Researcher: The site on this response regulator from Verrucomicrobiota is a largely helical surface where greasy side chains lie among polar and positively charged ones. How can a 66-residue minibinder cover the nonpolar parts while satisfying their neighbours?

The target sequence is: MRVLVADDDRDMAAALADCVQACGHEVVDTVTSGGLAVIQSFARHAPDAVLLDILMPRCNGLTVCHALLSRAPKTRVIFISGSVDRVHPFVESCGSVACLSKPVSLIELRAALDAPAE

The starting binder is: QSIIRILASLLFEAAENGEEEEARTAARALDGYKAERPSERTRRFLRRLAQNPDDAREIFREFVAQ

In silico complex, binder last:
């Protein structure tokens, strides 16, 4: 899959990109500059999946997700969360989404990226 | 159904076109829709969108200009 990585922490974004590549997928962009930049990169690259930090400052991950799915409803959105409180009900209301906990394991990431779309 | 999708589409279009003020306005409207107590100005805007979805771009443009 062609994957867009979004996290405002540059070291985390690079680490996630490395994990995506280790899963056998392509990273089309890494975005560290906020939610509007995520939408612009999405429009430019048309990725199959987006790894999106749910708690980015200045970037409301849920708002970004709504925007992406309004244009491309079949896009796989994978939220990356540092919280253990499991916000699945809010995330699941956004359609084709999954949520992974930080630190992201390679096994869990591969499973999320390789999961059947239907 | 329709309001969230309309606002989300307006946000995407504005961001795609590099229209930062419009994108931020759409994002705030989408956030305020979820906040339960939007301003009277925002409530009128949202009601107009719901009643006239085919005119969403024009209604939004007028809202931003205010």
């Amino acid at each position: 899959m062609r994957v867009l990585v979004a996290d405002d922490d540059r070291d985390m974004a690079a680490a996630l990109a490395d994990c995506v590549q280790a899963c056998g997928h392509e990273v089309v962009d890494t975005v560290t500059s906020g939610g509007l930049a995520v939408i612009q990169s999405f429009a430019r690259h048309a990725p199959d999946a987006v790894l999106l930090d749910i708690l980015m400052p200045r970037c409301n991950g849920l708002t970004v997700c709504h925007a992406l799915l309004s244009r491309a409803p079949k896009t796989r959105v994978i939220f990356i969360s540092g919280s253990v409180d499991r916000v699945h009900p809010f995330v699941e209301s956004c359609g084709s989404v999954a949520c992974l906990s930080k630190p992201v394991s390679l096994i869990e990431l591969r499973a999320a990226l390789d999961a059947p779309a239907e | 159904q329709s309001i969230i999708r309309i606002l989300a589409s307006l946000l995407f279009e504005a961001a795609e076109n590099g229209e930062e003020e419009e994108a931020r306005t759409a994002a705030r409207a989408l956030d305020g829709y979820k906040a339960e107590r939007p301003s009277e100005r925002t409530r009128r805007f949202l009601r107009r969108l719901a009643q006239n979805p085919d005119d969403a771009r024009e209604i939004f443009r007028e809202f931003v200009a205010q």

Modeller: It approaches with its first two helices. Every structure and outcome discussed here comes from prediction, and none from experiment. We compare each design with the parent sequence, meaning the best so far.

Researcher: Take binder Lys34 to Leu. In helix 2, the lysine only grazes target Leu62.

Modeller: That is predicted to improve binding greatly, and it becomes the parent sequence. Leu34 rests against target Leu62 and His66, although binder Asp31 loses its hydrogen bond to target Thr63. A branched hydrocarbon probably covers this patch better than a flexible, charged chain.

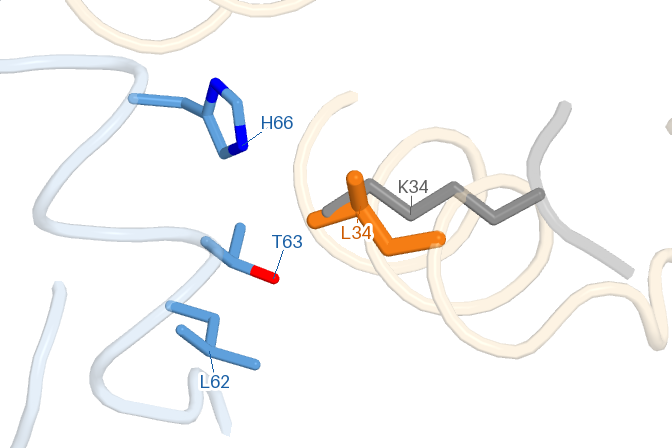
Lys34 to Leu beside target Leu62, Thr63 and His66, with the old side chain gray, the new one orange and target residues blue. These views use one predicted model apiece and draw its polar contacts as dashes; only those that persist from model to model count as bonds in the text.

Researcher: What about Ala8 to Leu, in helix 1? The alanine lies against target His66.

Modeller: The design underperforms badly in silico, with no reliable placement on the target. Since this is the only replacement, the likely explanation is that a methyl group fits here and leucine does not.

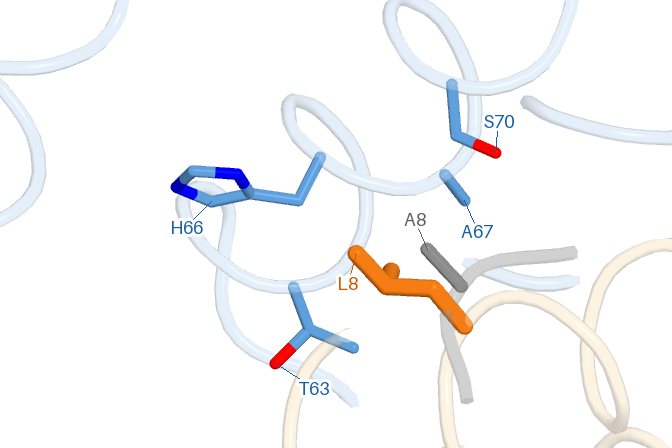
Ala8 to Leu near target Thr63, His66, Ala67 and Ser70.

Researcher: Consider Ser9 to Gln, Glu13 to Arg, Glu16 to Arg and Leu30 to Glu. On the target, Ser9 brushes Ser70, Glu13 brushes Arg71, Glu16 touches Ala43 and forms a salt bridge with Arg71, and Leu30 meets Thr63.

Modeller: Together they are predicted to be very harmful, and the binding arrangement becomes uncertain. The new arginines may repel target Arg71, and Glu30 may put charge into a nonpolar contact, but the effects cannot be separated.

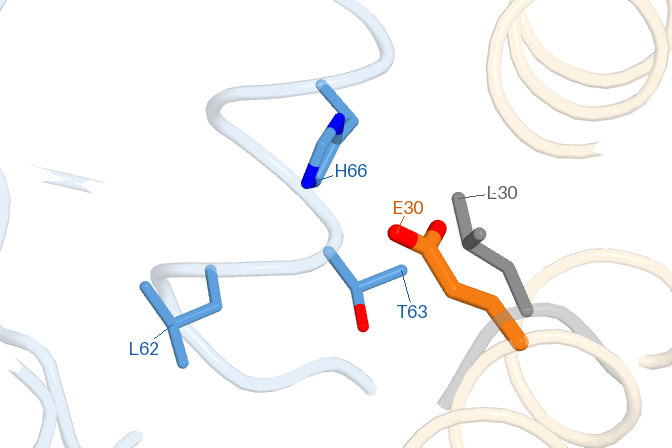
Leu30 to Glu, overlaid on the earlier pose, near target Leu62, Thr63 and His66.

Researcher: And Arg5 to Leu, Ala8 to Val, Ala27 to Glu and Leu34 to Val? Arg5 has no steady partner, Ala8 touches target His66, Ala27 touches Cys59, and Leu34 covers Leu62 and His66.

Modeller: This combination is expected to hurt considerably, leaving no trustworthy model of the complex. Enlarging both alanines could crowd the interface, while valine has less reach than leucine and suits helices less well.

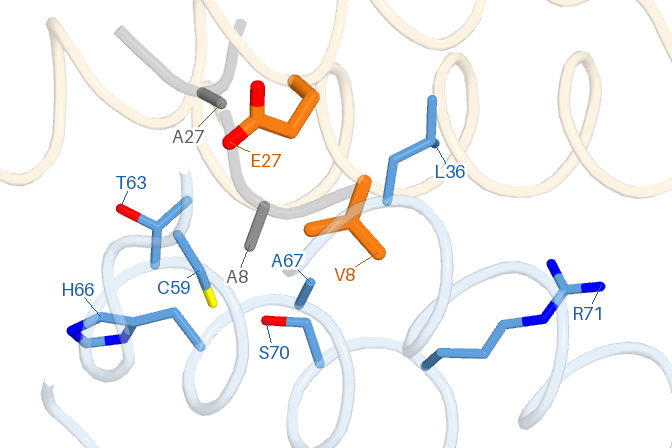
Ala8 to Val and Ala27 to Glu near target Cys59, Thr63, His66 and Ala67.

Researcher: Suppose Phe12 goes to Leu and Leu30 to Ala. Phe12 nestles among target Ile39, Phe42, Ala43, Ala67, Leu68 and Arg71, while Leu30 meets Thr63.

Modeller: The design is predicted to bind much worse. Leu12 retains only Ala67 and Arg71, and Ala30 still touches Thr63. The binder shifts, and its Ala15 loses target Ile39 and a backbone hydrogen bond to Gln40. An underfilled pocket seems a likely contributor, though both replacements remove bulk.

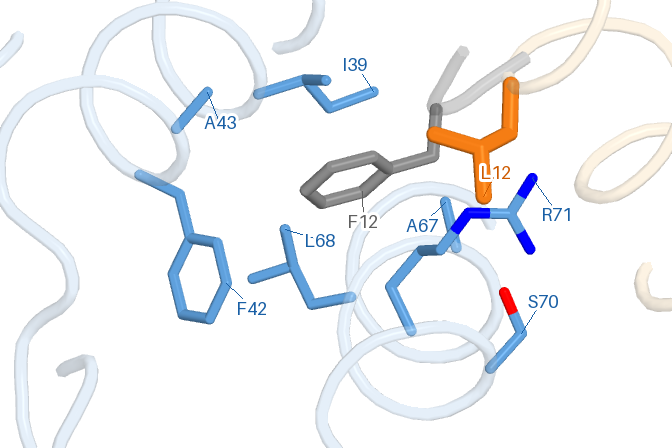
Phe12 to Leu among target Ile39, Phe42, Ala43, Ala67, Leu68 and Arg71.

Researcher: How do Leu11 to Ala and Arg24 to Phe fare? Leu11 contacts target Ile39 and Ala67, and Arg24 sits near the like-charged target Arg58.

Modeller: They are predicted to impair binding severely. Phe24 reaches target Leu36 and Arg58, but Ala11 has no steady contact. Gains at the edge apparently cannot repay the loss of central packing, although neither replacement appears alone.

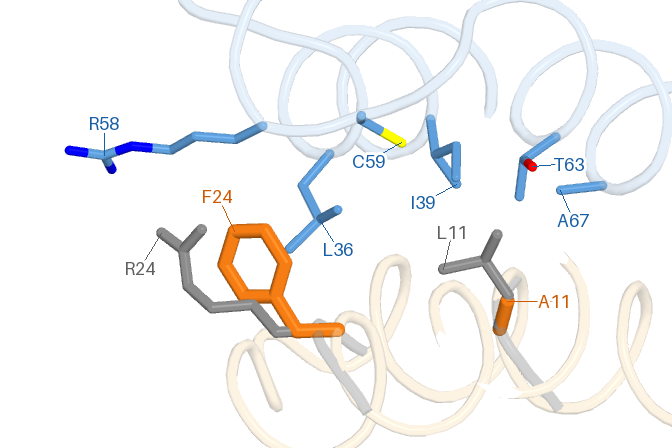
Arg24 to Phe and Leu11 to Ala near target Leu36, Ile39, Arg58 and Ala67.

Researcher: Now Phe12 to Tyr with Ala15 to Val. Phe12 occupies the pocket we discussed, and Ala15 touches target Ile39 and makes that backbone hydrogen bond to Gln40.

Modeller: The pair outperforms the parent sequence in silico and is carried forward. Tyr12 keeps the ring's contacts, and Val15 lies against Ile39 and Gln40. Binder Asp31 gains hydrogen bonds to target Thr63 and the Asn60 backbone, and binder Arg24 no longer crowds target Arg58. Fuller packing may settle both helices, but the credit belongs to the pair.

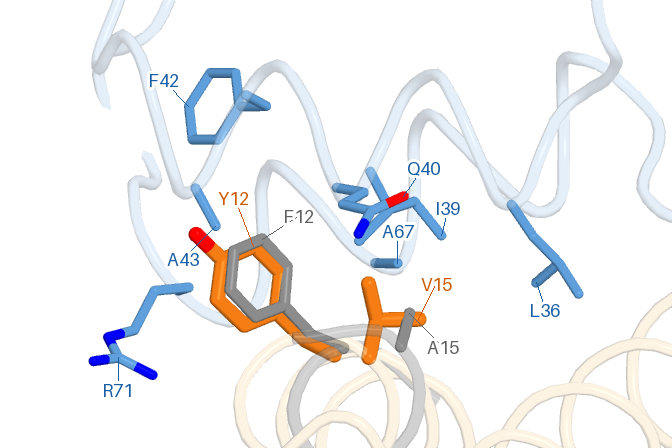
Phe12 to Tyr and Ala15 to Val beside target Ile39, Gln40, Phe42, Ala67 and Arg71.

Researcher: What follows from Val15 to Phe, Ala27 to Ile, Asp31 to Tyr and Leu34 to Ser? On the target, Val15 meets Ile39 and Gln40, Ala27 and Asp31 touch Cys59, Asp31 hydrogen-bonds to Asn60 and Thr63, and Leu34 covers Leu62, Thr63 and His66.

Modeller: A large drop in predicted binding, with no dependable docking geometry. Added bulk, disrupted hydrogen bonds and the missing leucine could each contribute.

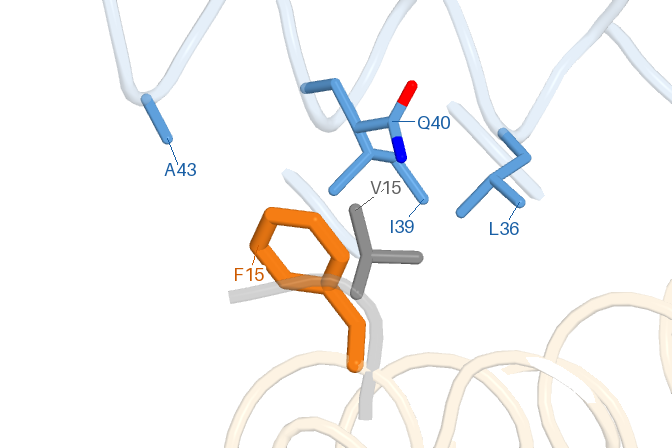
Val15 to Phe near target Leu36, Ile39, Gln40 and Ala43.

Researcher: Consider Glu16 to Lys and Ala23 to Lys. Glu16 pairs with target Arg71, and Ala23 just reaches target Leu36.

Modeller: These are expected to hurt a great deal, and the binder's position is unresolved. Charge reversal beside Arg71 plausibly turns attraction into repulsion, as with Arg16 earlier. Lysine beside Leu36 may also be unwelcome.

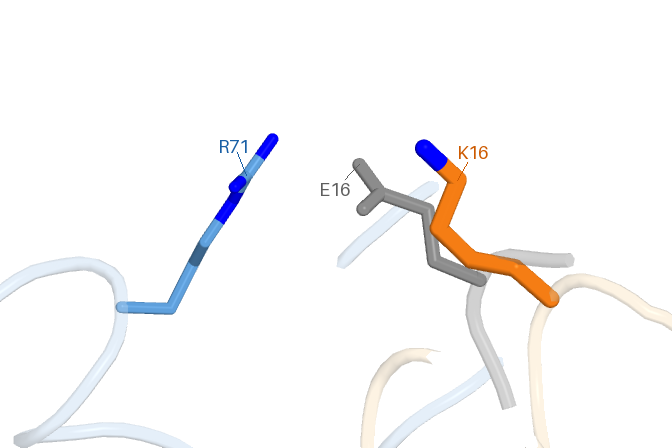
Glu16 to Lys beside target Arg71.

Researcher: What about Tyr12 to Ala and Leu34 to Gly? Tyr12 fills the pocket around target Phe42, and Leu34 covers Leu62, Thr63 and His66.

Modeller: This design is predicted to bind worse. Ala12 touches only Arg71, and Gly34 has no steady partner, so lost packing is the probable cause. Binder Ser9 gains a hydrogen bond to Arg71, but the contacts don't really explain why so much trimming costs less than Leu12 with Ala30.

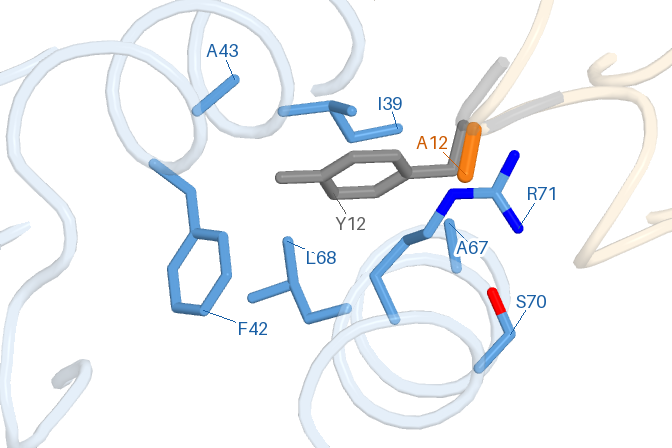
Tyr12 to Ala among target Ile39, Phe42, Ala43, Ala67, Leu68 and Arg71.

Researcher: And Ala8 to Pro with Tyr12 to His? Ala8 lies against target His66, with Tyr12 in its pocket.

Modeller: Here the prediction is strongly harmful. Pro8 meets target Ser70 instead. His12 touches Ala67 and Arg71 and hydrogen-bonds to the Ala67 backbone, but loses Ile39, Phe42, Ala43 and Leu68. The smaller, more polar ring probably fills the pocket poorly, and proline may distort the helix.

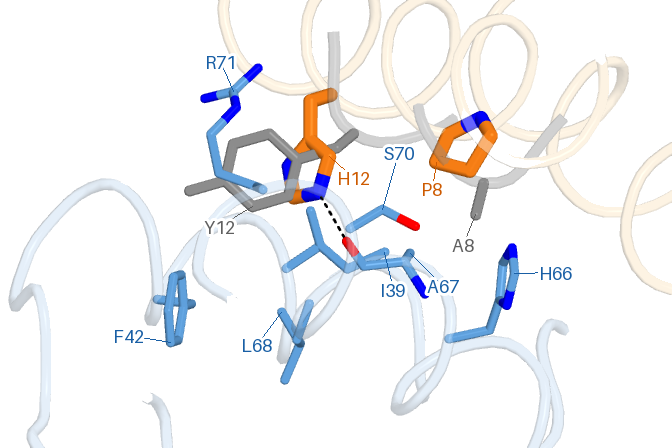
Tyr12 to His and Ala8 to Pro near target Phe42, His66, Ala67, Ser70 and Arg71.

Researcher: Take Gln1 to Ser, at the binder's tip, where there is no steady target contact.

Modeller: It is predicted to be harmless, with no real gain, so the parent sequence stays. Serine also makes no steady contact, which probably explains the indifference.

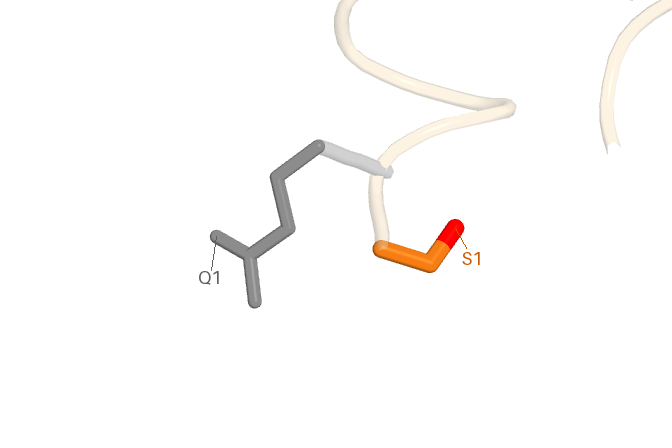
Gln1 to Ser, with the old binder overlaid on the new pose and no target residue close enough to draw.

Researcher: Now Ala8 to Glu, Ser9 to Lys, Leu30 to Pro and Asp31 to His. On the target, Ala8 meets His66, Ser9 brushes Ser70, Leu30 touches Thr63, and Asp31 touches Cys59 and hydrogen-bonds to Asn60 and Thr63.

Modeller: The set underperforms by a wide margin in silico and yields no convincing complex. Glutamate may crowd position 8, proline may kink helix 2, and histidine may not reproduce the aspartate's hydrogen bonds.

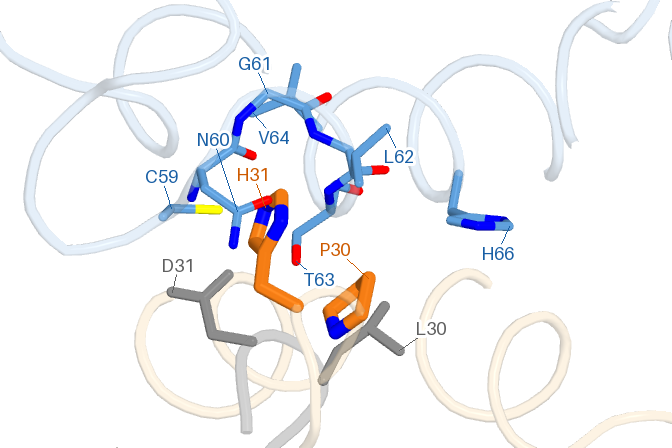
Asp31 to His and Leu30 to Pro, overlaid on the earlier pose, near target Cys59, Asn60 and Thr63.

Researcher: What of Ser9 to Pro and binder Glu40 to Arg? Ser9 skims target Ser70, while Glu40, in helix 3, has no steady partner.

Modeller: They are expected to help, and both enter the parent sequence. Pro9 sits more fully against Ser70, and Arg40 stays out of contact. That packing may contribute, but proline usually strains helices, and the charge change could matter too.

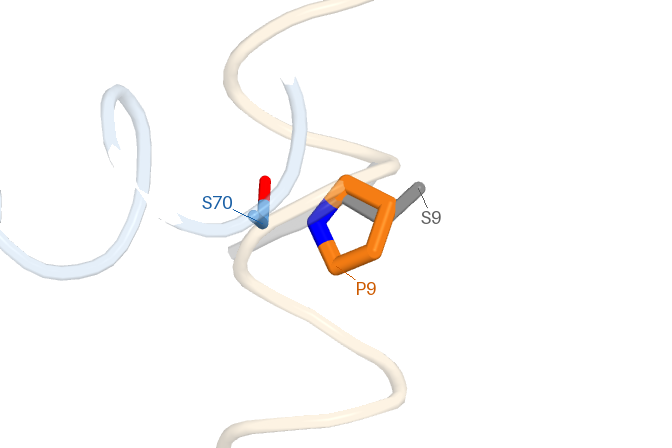
Ser9 to Pro beside target Ser70.

Researcher: Consider Asn17 to Arg, Glu21 to Arg, Arg24 to Glu and binder Thr42 to Gln. Only Arg24 reaches the target, grazing Leu36.

Modeller: Predicted binding is essentially unchanged, and they are not kept. Glu24 still grazes Leu36, the others find no partners, and binder Asp31 trades a hydrogen bond to target Asn60 for a backbone one to Thr63. These positions seem tolerant.

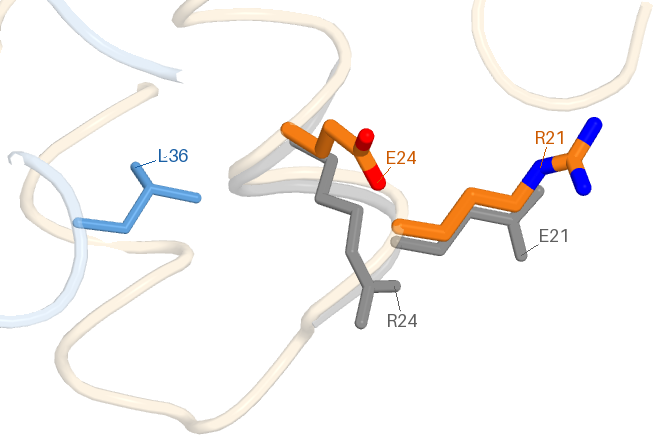
Arg24 to Glu and Glu21 to Arg, with target Leu36.

Researcher: How about Leu11 to Phe alone? The leucine contacts target Ile39 and Ala67.

Modeller: That is predicted to impair binding. Phe11 adds target Leu36 and Thr63, but binder Tyr12 loses target Ala43 and binder Asp31 loses a hydrogen bond to target Asn60. The larger ring may displace its neighbours, so wider contact need not mean better fit.

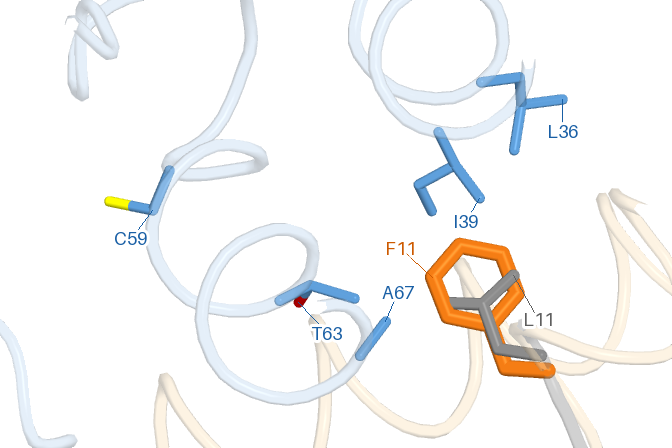
Leu11 to Phe near target Leu36, Ile39, Thr63 and Ala67.

Researcher: And Arg47 to Glu with Leu49 to Met? Both sit in helix 3 without steady target contacts.

Modeller: The design performs about like the parent sequence in silico and is not adopted. Neither new side chain engages the target, consistent with helix 3 serving mainly as scaffold.

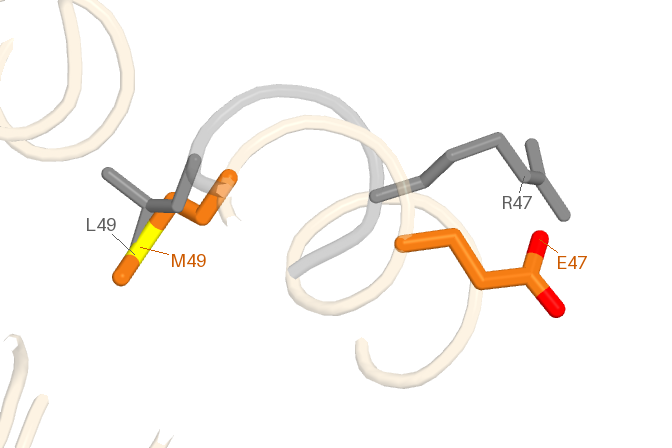
Arg47 to Glu and Leu49 to Met, with no target residue close enough to draw.

Researcher: Take Gln1 to Ser, Arg24 to Glu, binder Glu36 to Gly and Asp55 to Lys. Arg24 grazes target Leu36, and the others lie in loops without steady target contacts.

Modeller: The combination is predicted to be helpful and is kept. Glu24 still only grazes Leu36, and the rest remain out of contact, so the interface offers little explanation. Ser1 and Glu24 each appeared in a neutral design, which hints at Gly36, Lys55 or a joint effect.

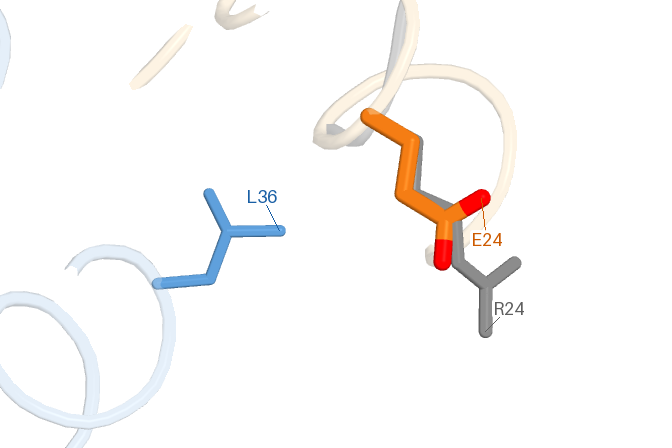
Arg24 to Glu beside target Leu36.

Researcher: Which design comes out best overall?

Modeller: That last one, which is predicted to bind far better than the start, with a confidently modelled interface. It carries Ser1, Pro9, Tyr12, Val15, Glu24, Leu34, Gly36, Arg40 and Lys55.

Its sequence is: SSIIRILAPLLYEAVENGEEEEAETAARALDGYLAGRPSRRTRRFLRRLAQNPDKAREIFREFVAQ

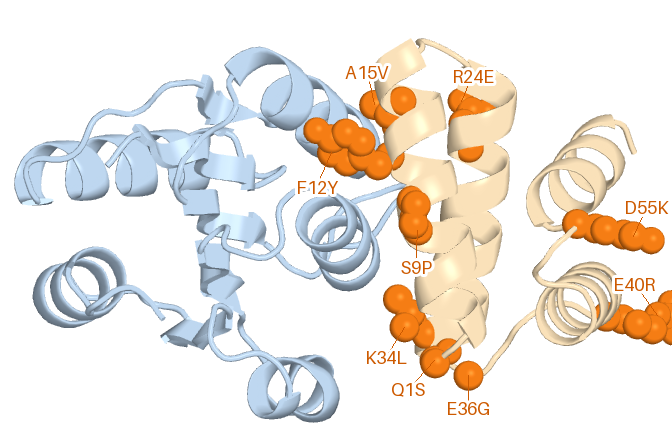
The final complex, with the target pale blue, the binder pale orange and side chains that differ from the start as orange spheres.

Researcher: So what does this target want from a binder?

Modeller: The predictions favor nonpolar side chains of well-matched size. In helix 1, that means tyrosine or phenylalanine at position 12 for the pocket around target Phe42, leucine at 11 against Ile39 and Ala67, and alanine at 8 beside His66. Val15 and Pro9 also fit, though each arrived with another replacement. In helix 2, leucine at 34 over target Leu62 and His66 is the clearest single gain, supported by Leu30 against Thr63 and Ala27 against Cys59.

The favored designs also keep binder Glu16 paired with target Arg71, and binder Asp31 hydrogen-bonded to target Asn60 and Thr63. Single replacements argue against leucine at 8 and phenylalanine at 11. Less certainly, combined replacements argue against shrinking positions 11, 12 or 34, putting positive charge at 16, or placing charge or proline at 30.